Substitutions in a nanobody designed against an HPt domain protein

The target is an HPt domain-containing protein from Aquificaceae.

Target sequence: MFSKEFEMGVGLIKRFRDTLEEIARAGSPEEAKPLIEQIKHPVFGAMAQIKVGQGPLKEEILEALAVVVSQFRELTDFAALKEAIPQVINLVEQSEKLAKEGAEQKG

Starting nanobody, numbered sequentially along the chain: QVQLVESGGGLVRTGGSLRLSCAASGSDSSKFIAKWYRQAPGLQREWIATIGIRGKTTYASSVEGRFTGSRENEETVYLYLNNLEPEDTAVYYCEVFPIYSIGFYWGQGTQVTVSS

All structures and outcomes here come from computer prediction, and none has been confirmed by experiment.

The first mutant has tyrosine in place of Phe97 and arginine in place of Tyr100, both in the binder's CDR3 loop. Phe97 rests against the target's Met47, Ala66 and Val69, and Tyr100 against its Leu62. Compared with the starting design, this binder shows a large loss of predicted affinity. No reliable complex emerges. A hydroxyl or a charge may be costly beside these nonpolar residues, but either substitution could be responsible. The starting design remains the current lead.

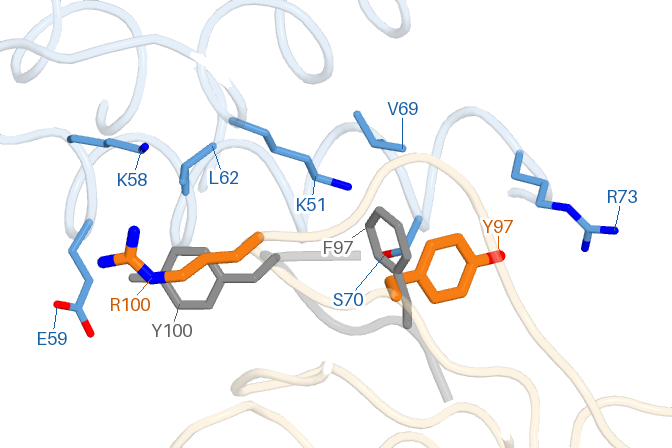
Tyrosine at 97 and arginine at 100 near target Leu62, Val69 and Ser70, with old side chains in gray, new ones in orange and target residues in blue. In every panel, a dashed line is a polar contact in that particular model; some don't hold up in repeat predictions, and the text doesn't count them.

The next mutant has methionine in place of Ile102, a CDR3 residue that only grazes the target's Lys51. It is predicted to bind more tightly than the current lead. Met102 lies against Ala48 on a target helix, probably because its longer, unbranched chain reaches surface that isoleucine cannot. This mutant becomes the current lead.

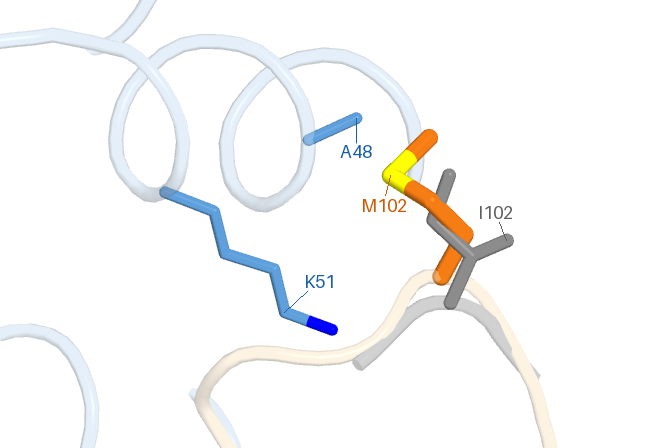
Methionine in place of Ile102, with target Ala48 and Lys51.

Glycine in place of Ile53 is then combined with methionine in place of Phe97. Ile53, in CDR2, leans on the target's Glu63, while Phe97 covers its Met47, Ala66 and Val69. As a result of the pair, much predicted affinity is lost. The binder's placement becomes uncertain. Glycine removes a side chain and methionine exchanges a rigid ring for a flexible chain, so both could weaken packing. Neither is kept.

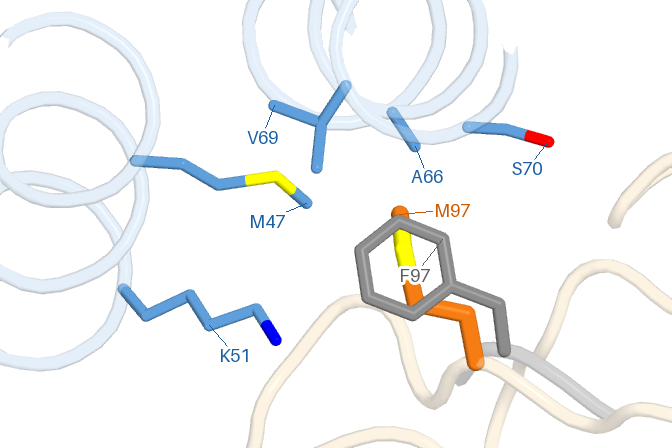
Methionine in place of Phe97, with target Met47, Ala66 and Val69.

Another mutant carries leucine in place of both Ile99 and Met102. In CDR3, Ile99 touches the target's Leu62 and Glu63, and Met102 its Ala48. The substitutions appear detrimental to predicted binding. The leucines keep those partners, although the binder's Lys31 stops packing against target Glu59. The contacts explain little; side-chain shape may matter at one or both positions. The current lead stands.

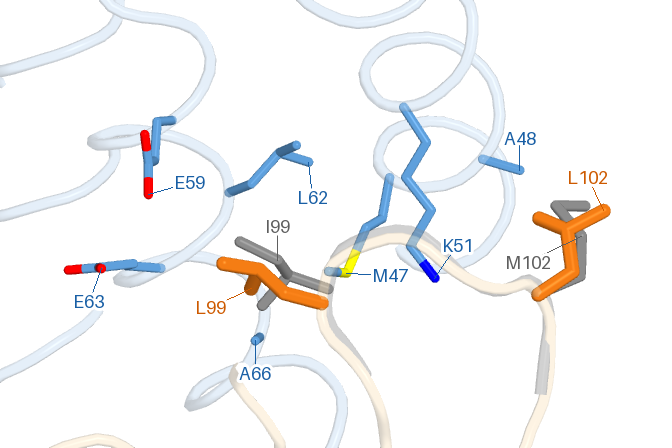
Leucines at 99 and 102, with target Ala48, Leu62 and Glu63.

In CDR1, leucine is tried in place of Ile33, which sits against the target's Ala66 and Val67. Introduced into the current lead, it produces essentially no change in predicted binding. Leu33 covers the same residues, suggesting that this nonpolar patch accepts either isomer. The binder's Trp47 gains contact with target Asp77, and its Tyr100 a hydrogen bond to target Glu59, without evident benefit. Isoleucine is retained.

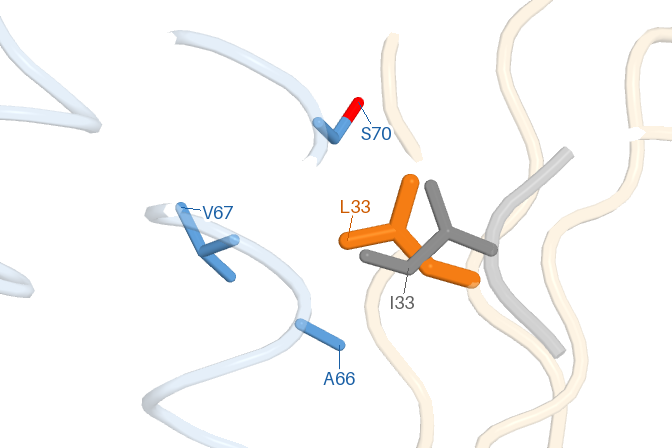
Leucine in place of Ile33, with target Ala66 and Val67.

The following mutant has tyrosine in place of Ile99 and arginine in place of Phe104. Ile99 meets the target's Leu62 and Glu63, and Phe104, further along CDR3, lies against its Ser70 and Arg73. Relative to the current lead, this binder shows a steep fall in predicted affinity. It has no dependable bound structure. Tyrosine may be too bulky at 99, and arginine at 104 may be repelled by target Arg73. Both are discarded.

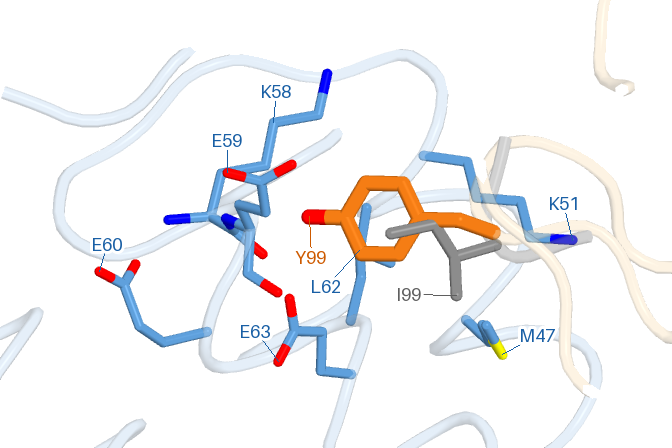
Tyrosine in place of Ile99, overlaid on the earlier design's pose, with target Leu62 and Glu63.

Position 104 is next changed alone, with leucine in place of the phenylalanine that contacts the target's Ser70 and Arg73. The model rates this binder as much looser than the current lead. Leu104 loses Ser70 and scarcely reaches Arg73. Nonpolar character alone seems insufficient: a flat aromatic ring offers more surface and can interact favorably with an arginine. Phe104 stays.

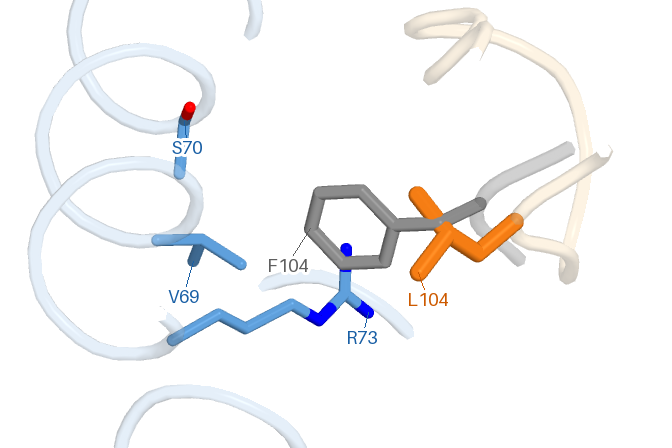
Leucine in place of Phe104, with target Ser70 and Arg73.

Tryptophan in place of Glu95 comes together with asparagine in place of Ile99. Glu95, in CDR3, forms a salt bridge with the target's Arg73, and Ile99 packs against its Leu62 and Glu63. With these substitutions, predicted affinity drops sharply. No trustworthy binding mode is found. Losing the charge pair could account for this, as could setting a polar amide beside target Leu62. The current lead is unchanged.

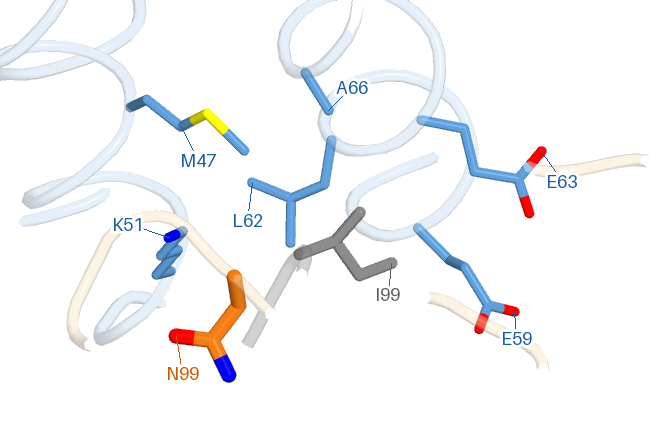
Asparagine in place of Ile99, overlaid on the earlier design's pose, with target Met47, Leu62 and Glu63.

The next mutant has threonine in place of Ile33 and aspartate in place of Thr58. Ile33 covers the target's Ala66 and Val67, while Thr58, in CDR2, hydrogen bonds to Asp77 in a target loop. The pair appears highly detrimental to predicted binding. The complex cannot be modelled with confidence. Aspartate at 58 would face a like charge, and threonine at 33 offers less nonpolar surface. Neither is carried forward.

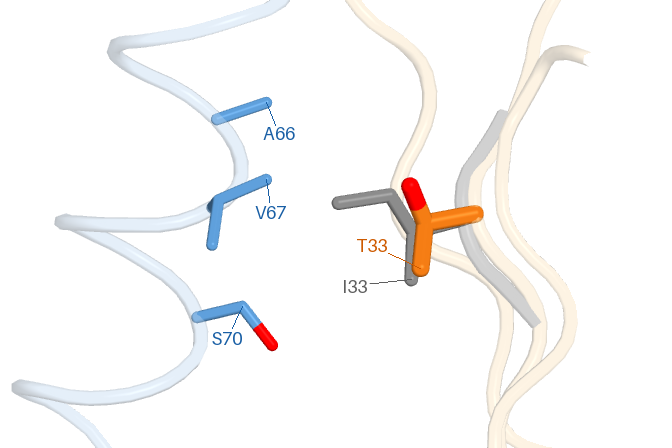
Threonine in place of Ile33, overlaid on the earlier design's pose, with target Ala66 and Val67.

Threonine in place of Ile33, the residue over the target's Ala66 and Val67, is also tested by itself. Introduced into the current lead, it produces a large loss in predicted binding. Again the placement is unreliable. This substitution is thus enough to explain the previous result, leaving the effect of aspartate at 58 unknown. Since leucine is tolerated and threonine is not, the patch probably needs a fairly large, nonpolar partner. Ile33 stays.

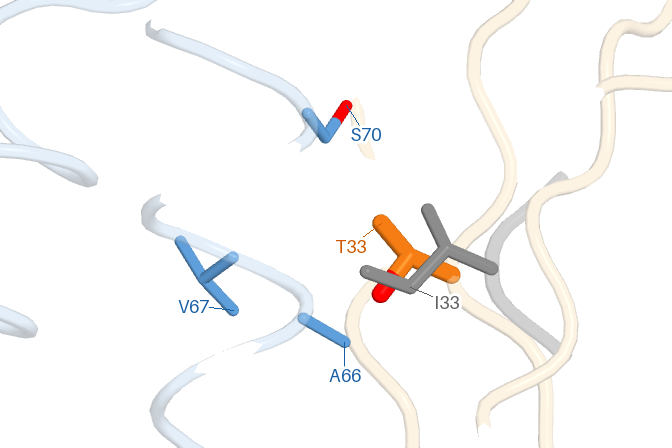
Threonine alone in place of Ile33, with target Ala66, Val67 and Ser70.

Serine in place of Thr58 is now paired with valine in place of Pro98. Thr58 hydrogen bonds to the target's Asp77, and the backbone of Pro98, in CDR3, to its Lys51. Compared with the current lead, this binder shows a large gain in predicted affinity. Ser58 keeps the bond to Asp77, while Val98 has no persistent contact with the target.

Other binder residues adjust. Ile99 now reaches target Met47, and Lys35 trades its bond to the side chain of target Ser70 for bonds to that residue's backbone and to target Thr76. Ser101 gives up a backbone bond to target Lys51, and Lys31 no longer packs against target Glu59. Removing the proline ring may let CDR3 settle more closely, but neither substitution is tested alone, so the credit belongs to the pair. This mutant, which retains Met102, becomes the current lead.

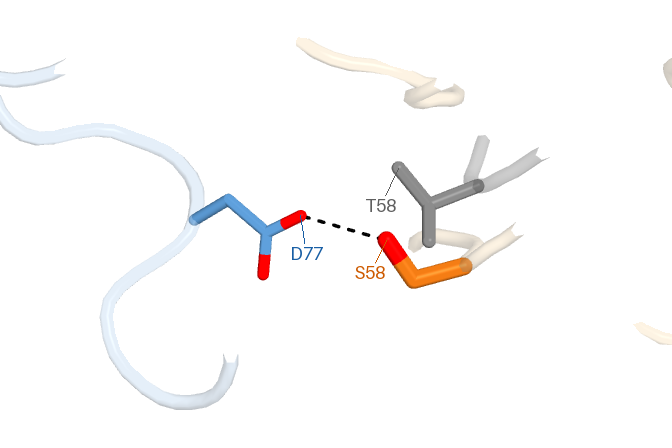
Serine in place of Thr58, with target Asp77.

The next mutant has phenylalanine in place of Ile99 and asparagine in place of Tyr100. Ile99 now lies among the target's Met47, Leu62, Glu63 and Ala66. Tyr100 hydrogen bonds to target Glu59, and both packs against target Lys51 and bonds to it through the backbone. Binding is predicted to be far weaker than for the current lead. Phe99 loses Met47 and Leu62, and Asn100 keeps only the backbone bond. The ring may fit poorly at 99, and asparagine may be too short at 100. Neither is kept.

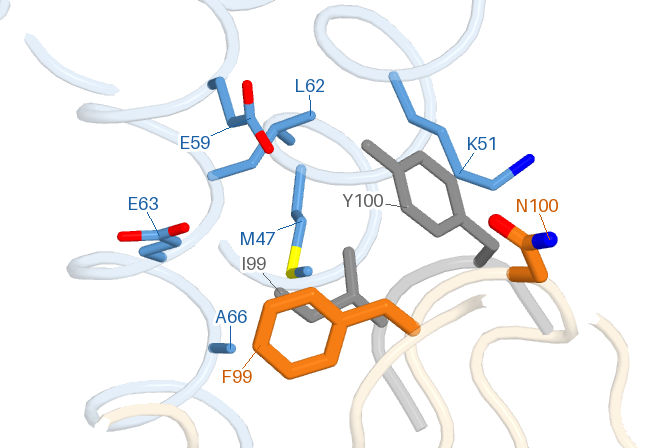
Phenylalanine at 99 and asparagine at 100, with target Met47, Lys51, Glu59 and Leu62.

In CDR2, isoleucine is tried in place of Thr50, which hydrogen bonds to the target's Asp77. As a result, predicted affinity is neither appreciably gained nor lost. Ile50 packs against Asp77 instead, and the binder's Lys35 loses its bond to target Thr76. The new packing may offset the missing hydrogen bonds. The current lead keeps threonine.

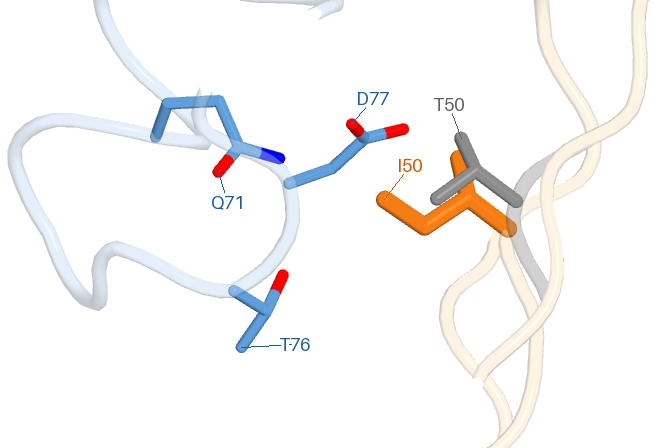
Isoleucine in place of Thr50, with target Thr76 and Asp77.

Arginine in place of Lys35 is combined with tyrosine in place of Glu95. Lys35, in CDR1, packs against the target's Ser70 and hydrogen bonds to its backbone and to target Thr76; Glu95 pairs with target Arg73. These substitutions appear very harmful to predicted binding. No credible complex results. Arginine preserves the charge but has a broader tip that may not fit, and tyrosine cannot form the salt bridge. Their effects cannot be separated, and both are dropped.

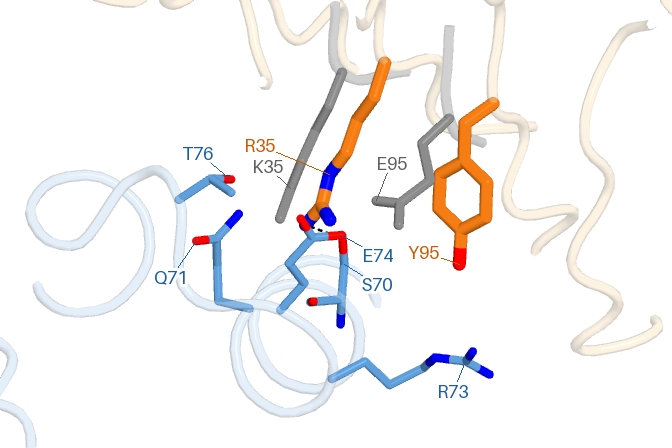
Arginine at 35 and tyrosine at 95, with target Ser70, Arg73 and Thr76.

Another mutant has aspartate in place of Tyr100 and valine in place of Phe104. Tyr100 engages the target's Lys51 and Glu59, and Phe104 its Ser70 and Arg73. Introduced into the current lead, the pair produces a loss in predicted binding. Asp100 retains only the backbone bond to Lys51, and Val104 touches Arg73 but not Ser70. The binder's Ile99 also loses target Leu62, its Lys35 switches back to the side chain of target Ser70, and its Glu95 lies near the like-charged target Glu74. Smaller side chains probably cover the surface less well, though the contacts do not show why this loss is milder than with leucine alone at 104. The current lead stands.

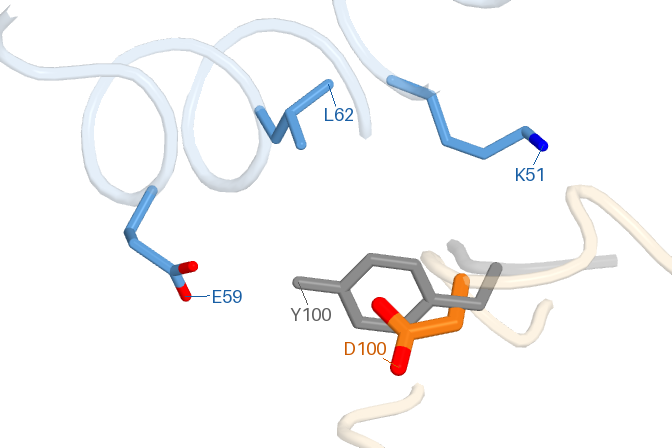
Aspartate in place of Tyr100, with target Lys51, Glu59 and Leu62.

Serine is then tested in place of Lys35, the residue that bonds to the target's Ser70 and Thr76. Against the current lead, this binder shows a large loss of predicted affinity. Its position on the target is no longer well defined. Serine can form hydrogen bonds, but it probably lacks the reach to replace lysine's, and it carries no charge. Lys35 stays.

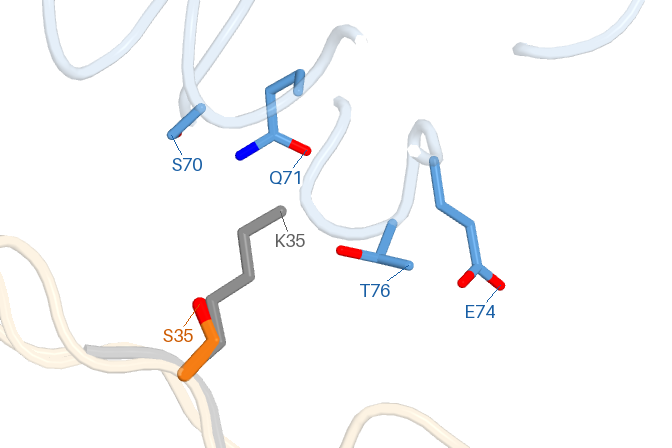
Serine in place of Lys35, overlaid on the earlier design's pose, with target Ser70, Glu74 and Thr76.

A further mutant has valine in place of Thr50 and asparagine in place of Tyr100. Thr50 bonds to the target's Asp77, and Tyr100 contacts its Lys51 and Glu59. This binder is expected to be much looser than the current lead. No convincing bound structure is obtained. Because nonpolar isoleucine is tolerated at 50, the loss of Tyr100 is the likelier cause, although valine is not tested alone. Neither substitution is retained.

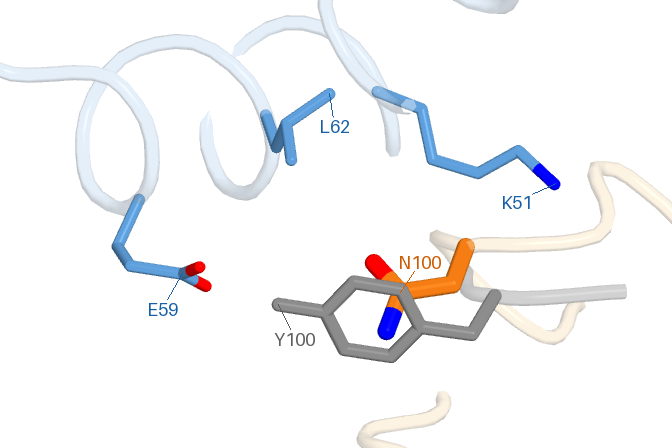
Asparagine in place of Tyr100, overlaid on the earlier design's pose, with target Lys51 and Glu59.

Serine in place of Ile33 is paired with tyrosine in place of Phe104. Ile33 lies on the target's Ala66 and Val67, and Phe104 on its Ser70 and Arg73. As a result of these substitutions, predicted affinity falls steeply. The modelled complex is again unreliable. Given the result with threonine, a small polar residue at 33 could suffice to cause this, so little is learned about tyrosine at 104. The current lead is unchanged.

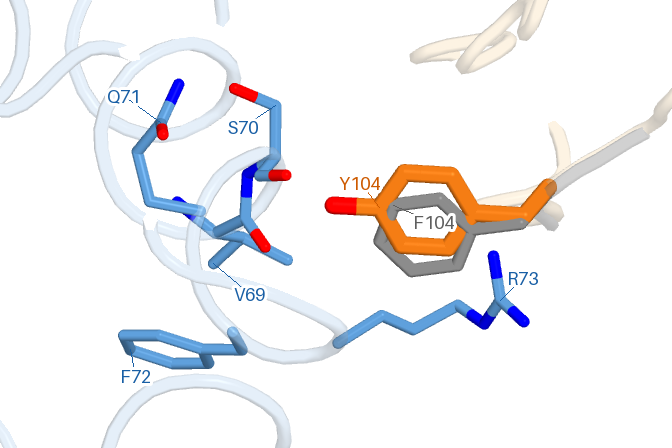
Tyrosine in place of Phe104, overlaid on the earlier design's pose, with target Ser70 and Arg73.

The best design overall has serine in place of Thr58, valine in place of Pro98 and methionine in place of Ile102. Its interface is modelled with confidence, and it is predicted to bind far better than the starting nanobody.

Final sequence: QVQLVESGGGLVRTGGSLRLSCAASGSDSSKFIAKWYRQAPGLQREWIATIGIRGKTSYASSVEGRFTGSRENEETVYLYLNNLEPEDTAVYYCEVFVIYSMGFYWGQGTQVTVSS

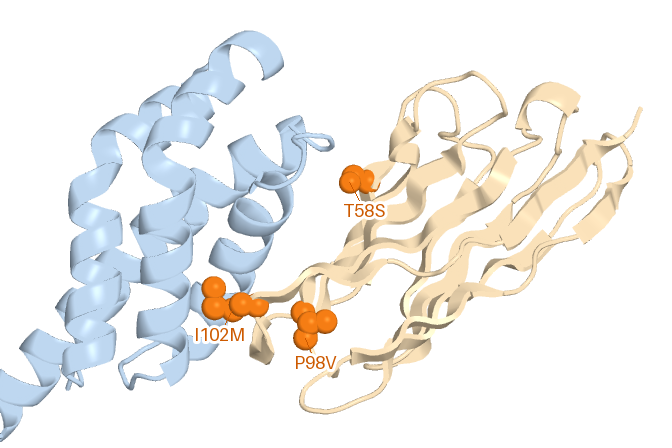
The final complex, with the target in pale blue, the binder in pale orange and the side chains that differ from the start as orange spheres.

For this target, the predictions favor nonpolar side chains of suitable shape over its helices. The binder needs isoleucine or leucine at 33 against target Ala66 and Val67, and does better with methionine than isoleucine at 102, where it finally touches target Phe44, Met47, Ala48 and Lys51. Phe104 is preferred against target Ser70 and Arg73. Phe97 and Ile99 cover the surface around target Met47 and Ala66, and Tyr100 spans target Lys51 and Glu59. Every mutant altering these residues fares worse, though always with a second substitution present.

Among polar contacts, the predictions favor the long Lys35 reaching target Ser70 and Thr76 and, less directly, Glu95 opposite target Arg73. Ser58, bonded to target Asp77, is favored together with Val98, while position 50 accepts threonine or isoleucine. The model also pairs binder Lys31, Arg45, Arg54 and Lys56 with acidic target residues, but these positions are untested. The clearest things to avoid are a small polar residue at 33, a short side chain at 35, and an aliphatic replacement for the ring at 104.